The site on this target, a helix-turn-helix transcriptional regulator from Clostridiaceae, poses a mixed chemical problem. Its helices present leucine, isoleucine and valine side chains, while a glutamate, asparagines and the backbone of a loop offer hydrogen bonds. A binder has to cover the greasy surface while giving the polar groups suitable partners. The binder here is a nanobody, and its structures and every effect on binding are a model's predictions, presumably reasonable but never measured.

Target sequence: MQTDNKKIIGANIKKARKSKSMTQLEVAEKINISRNYLSDLENGRYAPSSEKLLLLAKCLELDVNKILKQIEM

Starting nanobody: QVQLVESGGGLVQAEGSLRLSCLVSGDPSSVYGIGWYRQAPGKQREFVARINLIGDTNYADSVRGRFTISKDNSKKTLYLQMGSLQPEDTAVYYCRLFSLSDYWGQGTQVTVSS

Predicted complex (target, then binder):
């Protein structure tokens, strides 16, 4: 069964956001995207560009190596 | 189209050194990282090293301290500097691009003689 990389990335973003007790709106405003777009990313409907993933990683202290390890499966 | 081409493999004596290169051609979108894997005959392919889009590196325990991953973005090239090579490092080494799609190179053979 093929791995769905969008869903892996989205789940990690959502988990990191919730662990910092931040709303989607707060995060979206910090990195200058719409709340709807962040919701789409978190639900795995879209994958972030490299630029947006970098901004999310800085904002949320996202563990990118953990994400890539999960994609490696 | 995105392609990964490894080079730099060959035959080397134990305790020797070798540098692998991986040229990334095309215009990959949403690149989250790039790395090296290896597969010895009769074994499963295993992780060797990775560098992510932030610049953080990660290494398999078996190569930590002996191998160094690096990249040159201007040349679109990933490197693996391999030192203190041992016969158990003998394998086909593959470059992998971490993106929405999996991109793999065709591999380059590294053979370490005792």

Residues are numbered sequentially along each chain, without an antibody numbering scheme. At the start, the nanobody's CDR1 meets the target's loop around P48, CDR2 lies against target L53, L54 and V64, and CDR3 reaches target N5, A47, L68 and E72. Each round tests a substitution in the working design, initially the starting nanobody.

The first round is F98I in CDR3, where the binder's phenylalanine rests against target L68 and E72. Predicted affinity is essentially unchanged. Isoleucine keeps the E72 contact and loses L68, while binder R50 gains a hydrogen bond to target N65. The aromatic ring appears dispensable, but F98 stays.

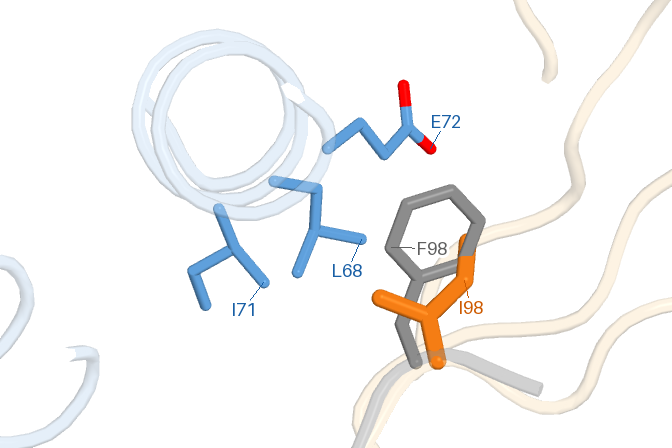
F98I beside target L68, I71 and E72, with the old side chain gray, the new one orange and target residues blue. Each close-up shows one of several predicted models, with close polar atoms joined by dashes; some don't hold up in repeat predictions, and the text doesn't count them.

Next comes T57N in CDR2, replacing a threonine that only grazes target N65. Predicted binding holds level. The asparagine finds no lasting partner, as might be expected at the fringe of an interface, and is not kept.

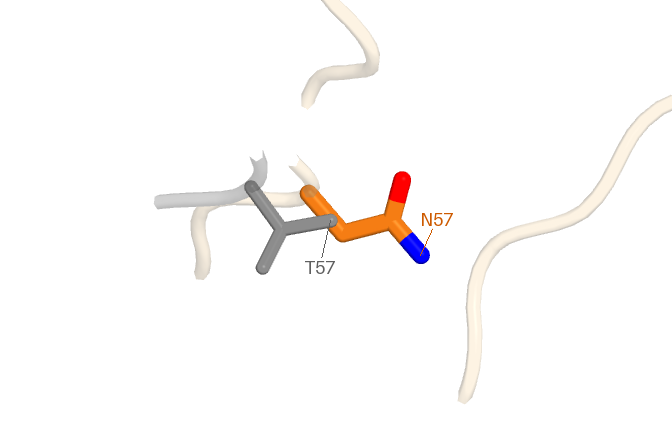
T57N, with no target residue close enough to draw.

S30R changes a CDR1 serine that hydrogen-bonds to the backbone of target P48. This makes no appreciable difference to predicted affinity. Arginine bonds to the backbone of target A47 instead, apparently trading one polar link for another, and the serine remains.

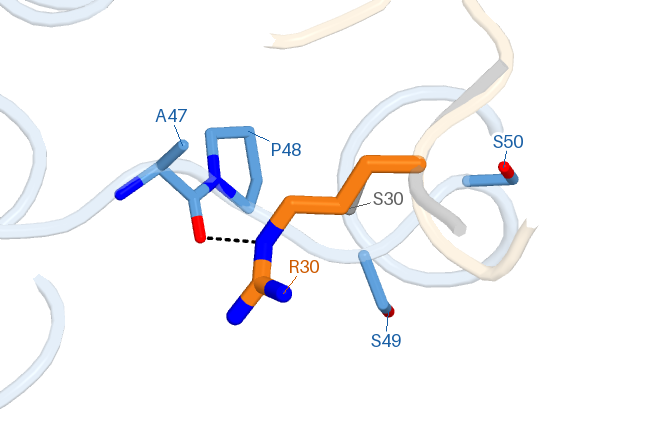
S30R beside target A47, P48, S49 and S50.

Y32M replaces a CDR1 tyrosine that lies against target I9 and L53 and hydrogen-bonds to the P48 backbone. Predicted binding is about as strong as before. Methionine gives up those contacts and settles against target L68 and I71, while CDR2 loses some packing. A long, flexible hydrophobe seems able to find compensating surface, but the tyrosine is retained.

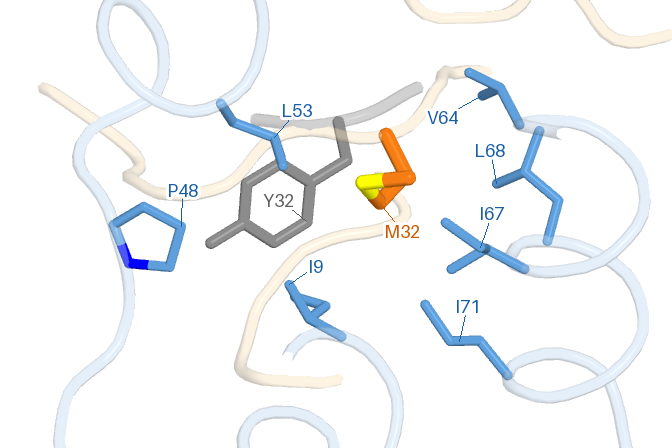
Y32M among target residues including I9, P48, L53, L68 and I71.

L53I rearranges the branching of a CDR2 leucine that nestles among target S50, L53, L54 and V64. Predicted affinity stays much the same. Isoleucine holds only the target leucines, which apparently suffices, though it offers no reason to switch.

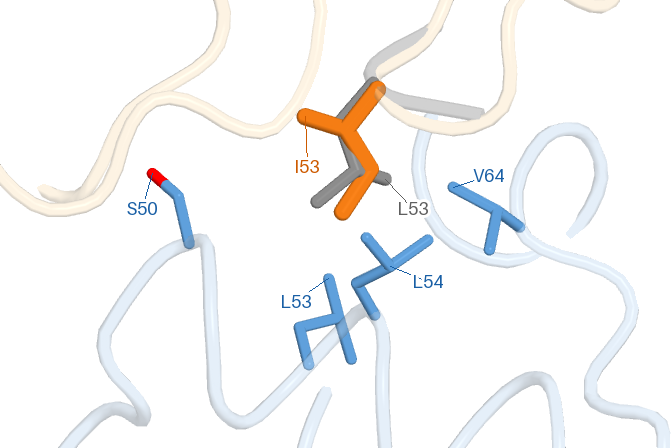
Binder L53I beside target S50, L53, L54 and V64.

L53F puts an aromatic ring in place of that same leucine, facing the same patch. Predicted binding is weaker. Phenylalanine reaches everything leucine did, and binder I54 gains contact with target L54, so the contacts alone do not explain the loss. The larger, rigid ring may fit awkwardly, and leucine stays.

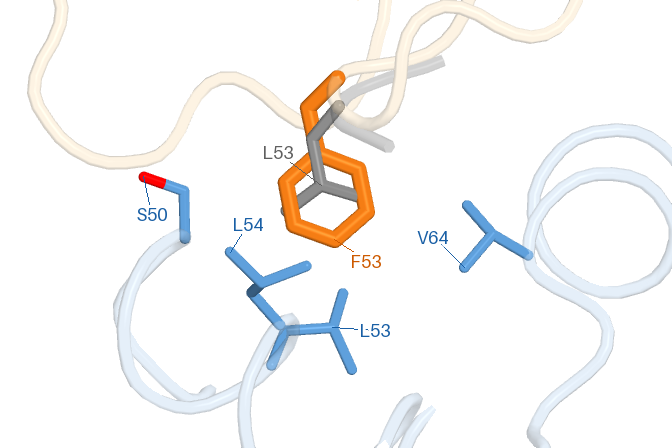
Binder L53F beside target S50, L53, L54 and V64.

I54Q makes a polar residue of the neighboring CDR2 isoleucine, which leans on target A57 and V64. The substitution is predicted to leave binding largely unaffected. Glutamine merely brushes target L54, A57, L62 and V64, suggesting that close packing here contributes little. It is not adopted.

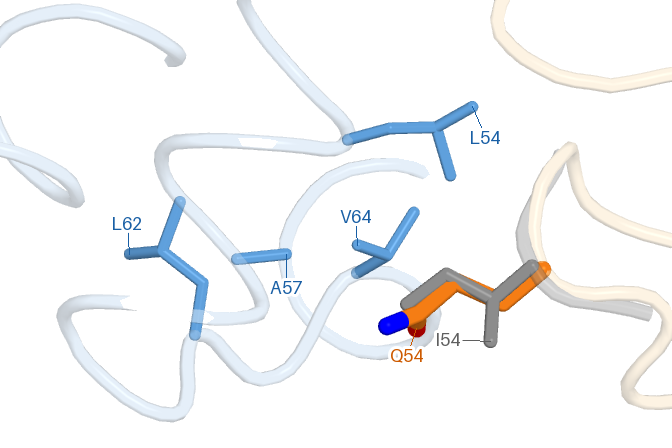
Binder I54Q near target L54, A57, L62 and V64.

Y32R returns to the tyrosine that touches target I9 and L53 and bonds to the P48 backbone. Predicted affinity falls sharply. The variant has no reliably modelled binding position, so its contacts cannot be read. Since methionine is tolerated, the likely trouble is placing a positive charge among hydrophobic side chains. The working design keeps Y32.

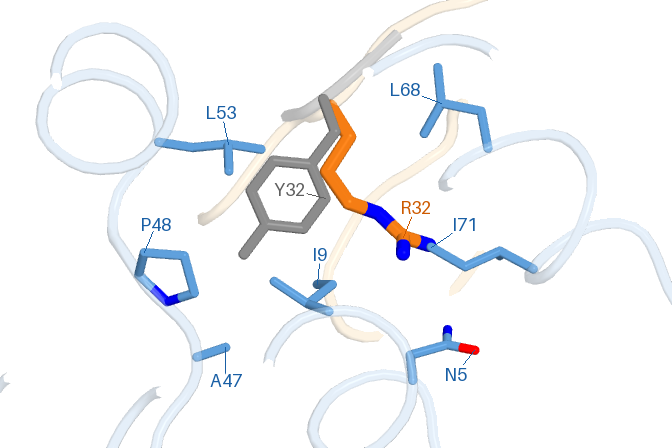
Y32R laid onto the working design's pose, near target residues including I9, P48, L53 and L68.

L100P alters a CDR3 leucine that contacts target A47 and hydrogen-bonds through its backbone to target N5. Predicted binding is neither stronger nor weaker. Proline preserves both interactions, and binder R96 adds a hydrogen bond to the backbone of target I71. Little seems to depend on leucine's particular shape, and the working design is left alone.

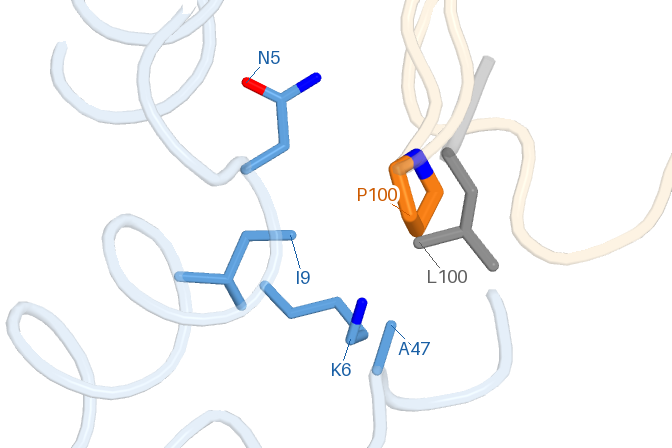
L100P beside target N5, K6, I9 and A47.

L53V shortens the binder leucine that spans target S50, L53, L54 and V64. Predicted affinity hardly moves. Valine retains only target L53, so this position seems to forgive a smaller aliphatic side chain more readily than a bulky ring. Leucine is again carried forward.

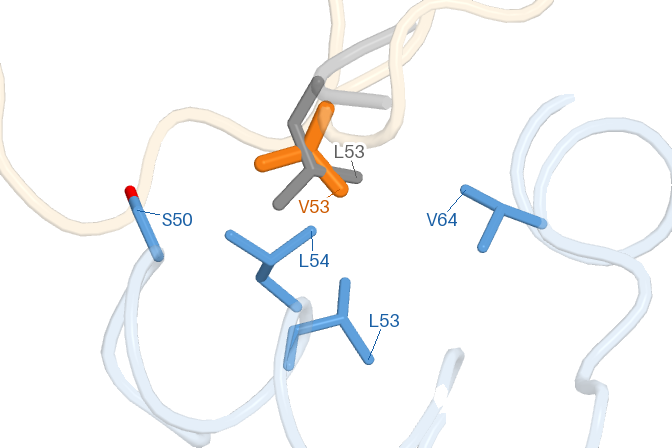
Binder L53V beside target S50, L53, L54 and V64.

F98D swaps the ring lying against target L68 and E72 for a carboxylate. It is predicted to impair binding severely, and no trustworthy arrangement of the complex emerges. Aspartate would remove the hydrophobic surface that isoleucine still supplies and put a negative charge near the target's glutamate. Either could contribute, and F98 is kept.

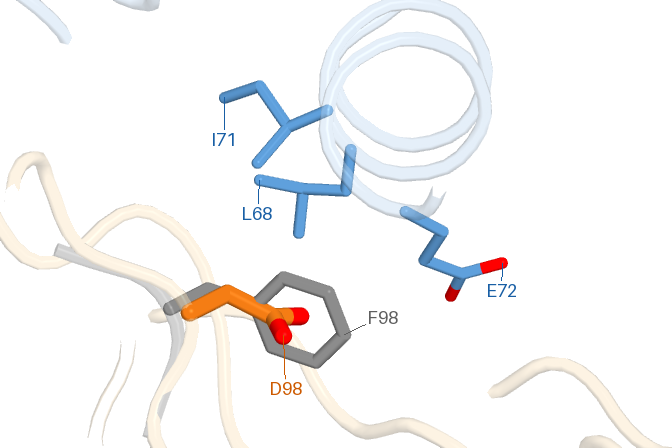
F98D laid onto the working design's pose, near target L68, I71 and E72.

G33S adds a side chain to a CDR1 glycine that makes only glancing contact with target L68. Predicted affinity rises. The serine hydrogen-bonds to target E72, while binder Y37 loses its own bond to that glutamate. Binder Y32 leaves target I9 for M1, S50 and L68, and binder R50 loses contact with L68. A small hydroxyl within reach of the carboxylate plausibly drives the gain, although the surrounding shifts may share in it. G33S enters the working design.

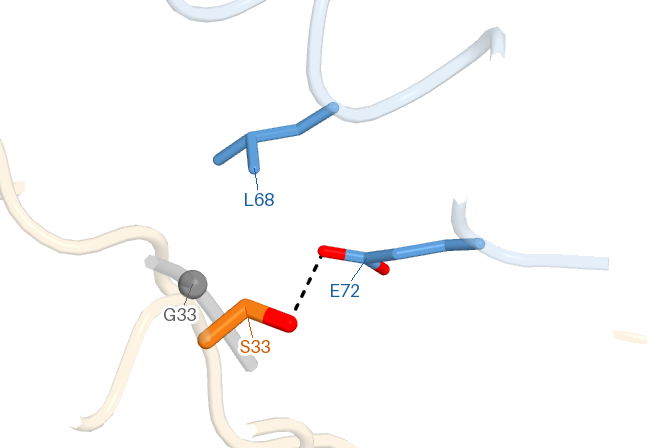
G33S beside target L68 and E72.

S99G removes the side chain of a CDR3 serine that just skims target M1. Predicted binding is much stronger. Glycine makes equally little contact, and the differences lie elsewhere. Binder Y37 regains its hydrogen bond to target E72, binder N52 meets target V64, and binder F98 leaves target M1 and rests on L68. A hydrogen bond from binder D56 to target N65 disappears. Glycine's backbone freedom may let CDR3 and its neighbors settle better. The working design now carries G33S+S99G.

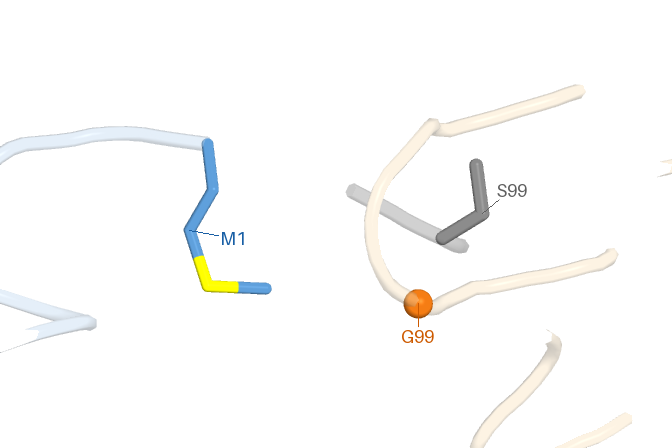
S99G near target M1.

S30N revisits the CDR1 serine, which now touches target S49 and hydrogen-bonds to the backbone of target S50. It is predicted to improve binding. Asparagine makes the same contacts, and binder Y32 loses its contact with target I71, so there is no obvious explanation. The amide may simply reach the backbone with better geometry. S30N joins the working design.

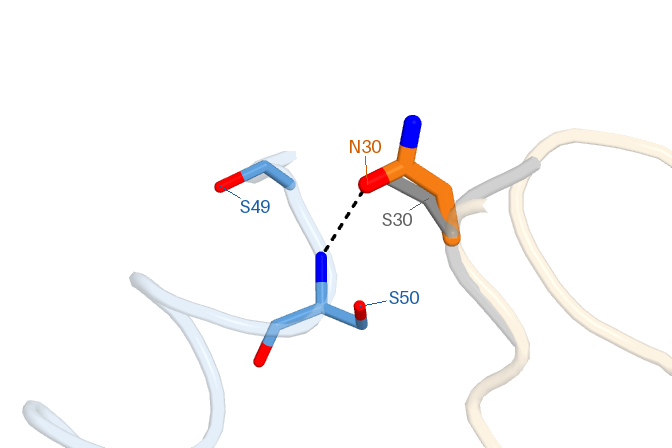
S30N beside target S49 and S50.

Y32T shrinks the tyrosine, which at this stage lies against target M1, S50, L53 and L68 and still bonds to the P48 backbone. Predicted affinity falls steeply, and the model cannot place the nanobody with confidence. Threonine is probably too short to cover the surface available to tyrosine or methionine, or to reach the backbone with its hydroxyl. The tyrosine stays.

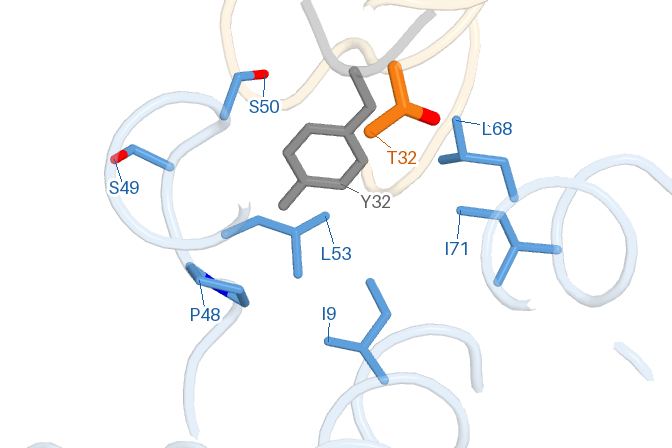
Y32T among target residues including P48, S50, L53 and L68.

N30I exchanges the asparagine that touches target S49 and bonds to the S50 backbone for a branched hydrophobe. Predicted binding is far weaker. Isoleucine keeps the S49 contact but loses the hydrogen bond, while binder Y32 parts from target S50 and binder S33 from target L68. New backbone hydrogen bonds, from binder V31 to target S50 and binder L100 to target M1, do not compensate. Serine, arginine and asparagine can all donate a side-chain hydrogen bond to this loop, and isoleucine's inability to do so is a likely cause. N30 is retained.

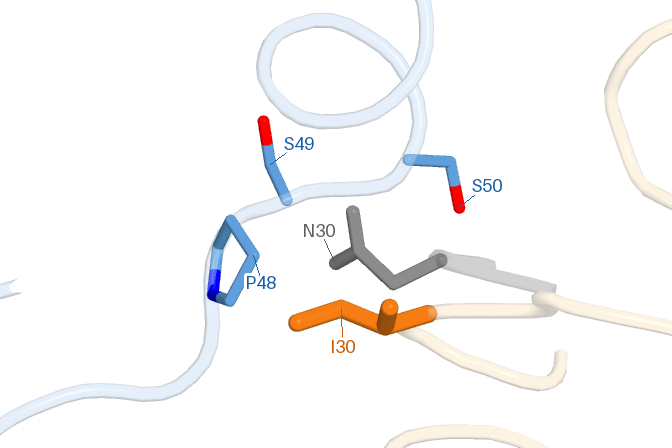
N30I beside target P48, S49 and S50.

The best design is therefore S30N+G33S+S99G, with a confidently modelled interface and much stronger predicted binding than the starting nanobody.

Final nanobody: QVQLVESGGGLVQAEGSLRLSCLVSGDPSNVYSIGWYRQAPGKQREFVARINLIGDTNYADSVRGRFTISKDNSKKTLYLQMGSLQPEDTAVYYCRLFGLSDYWGQGTQVTVSS

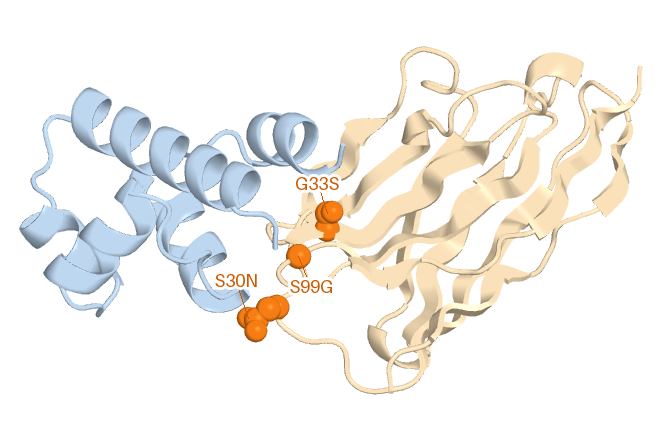
The final complex, with the target pale blue, the binder pale orange and the side chains that differ from the start as orange spheres.

For this target, the predictions favor hydrophobic coverage of the helices, with hydrogen bonds on either side. Binder positions 32 and 98 cover the surface around target L68. Position 32 suits a large, uncharged side chain, with tyrosine also bonding to the P48 backbone, and position 98 suits a hydrophobe. Binder position 53 prefers an aliphatic residue against target L53.

On the polar side, the predictions favor a hydrogen-bond donor at binder position 30, with asparagine the best tried, and serine at 33 facing target E72. Binder Y37, R50 and R96 also engage that glutamate, and binder N52 bonds to target N65, though these positions go untested. Glycine is favored at binder position 99 despite making almost no contact, while positions 54, 57 and 100 tolerate the substitutions tried. The predictions argue against arginine or threonine at binder position 32, aspartate at 98, isoleucine at 30 and, less strongly, phenylalanine at 53.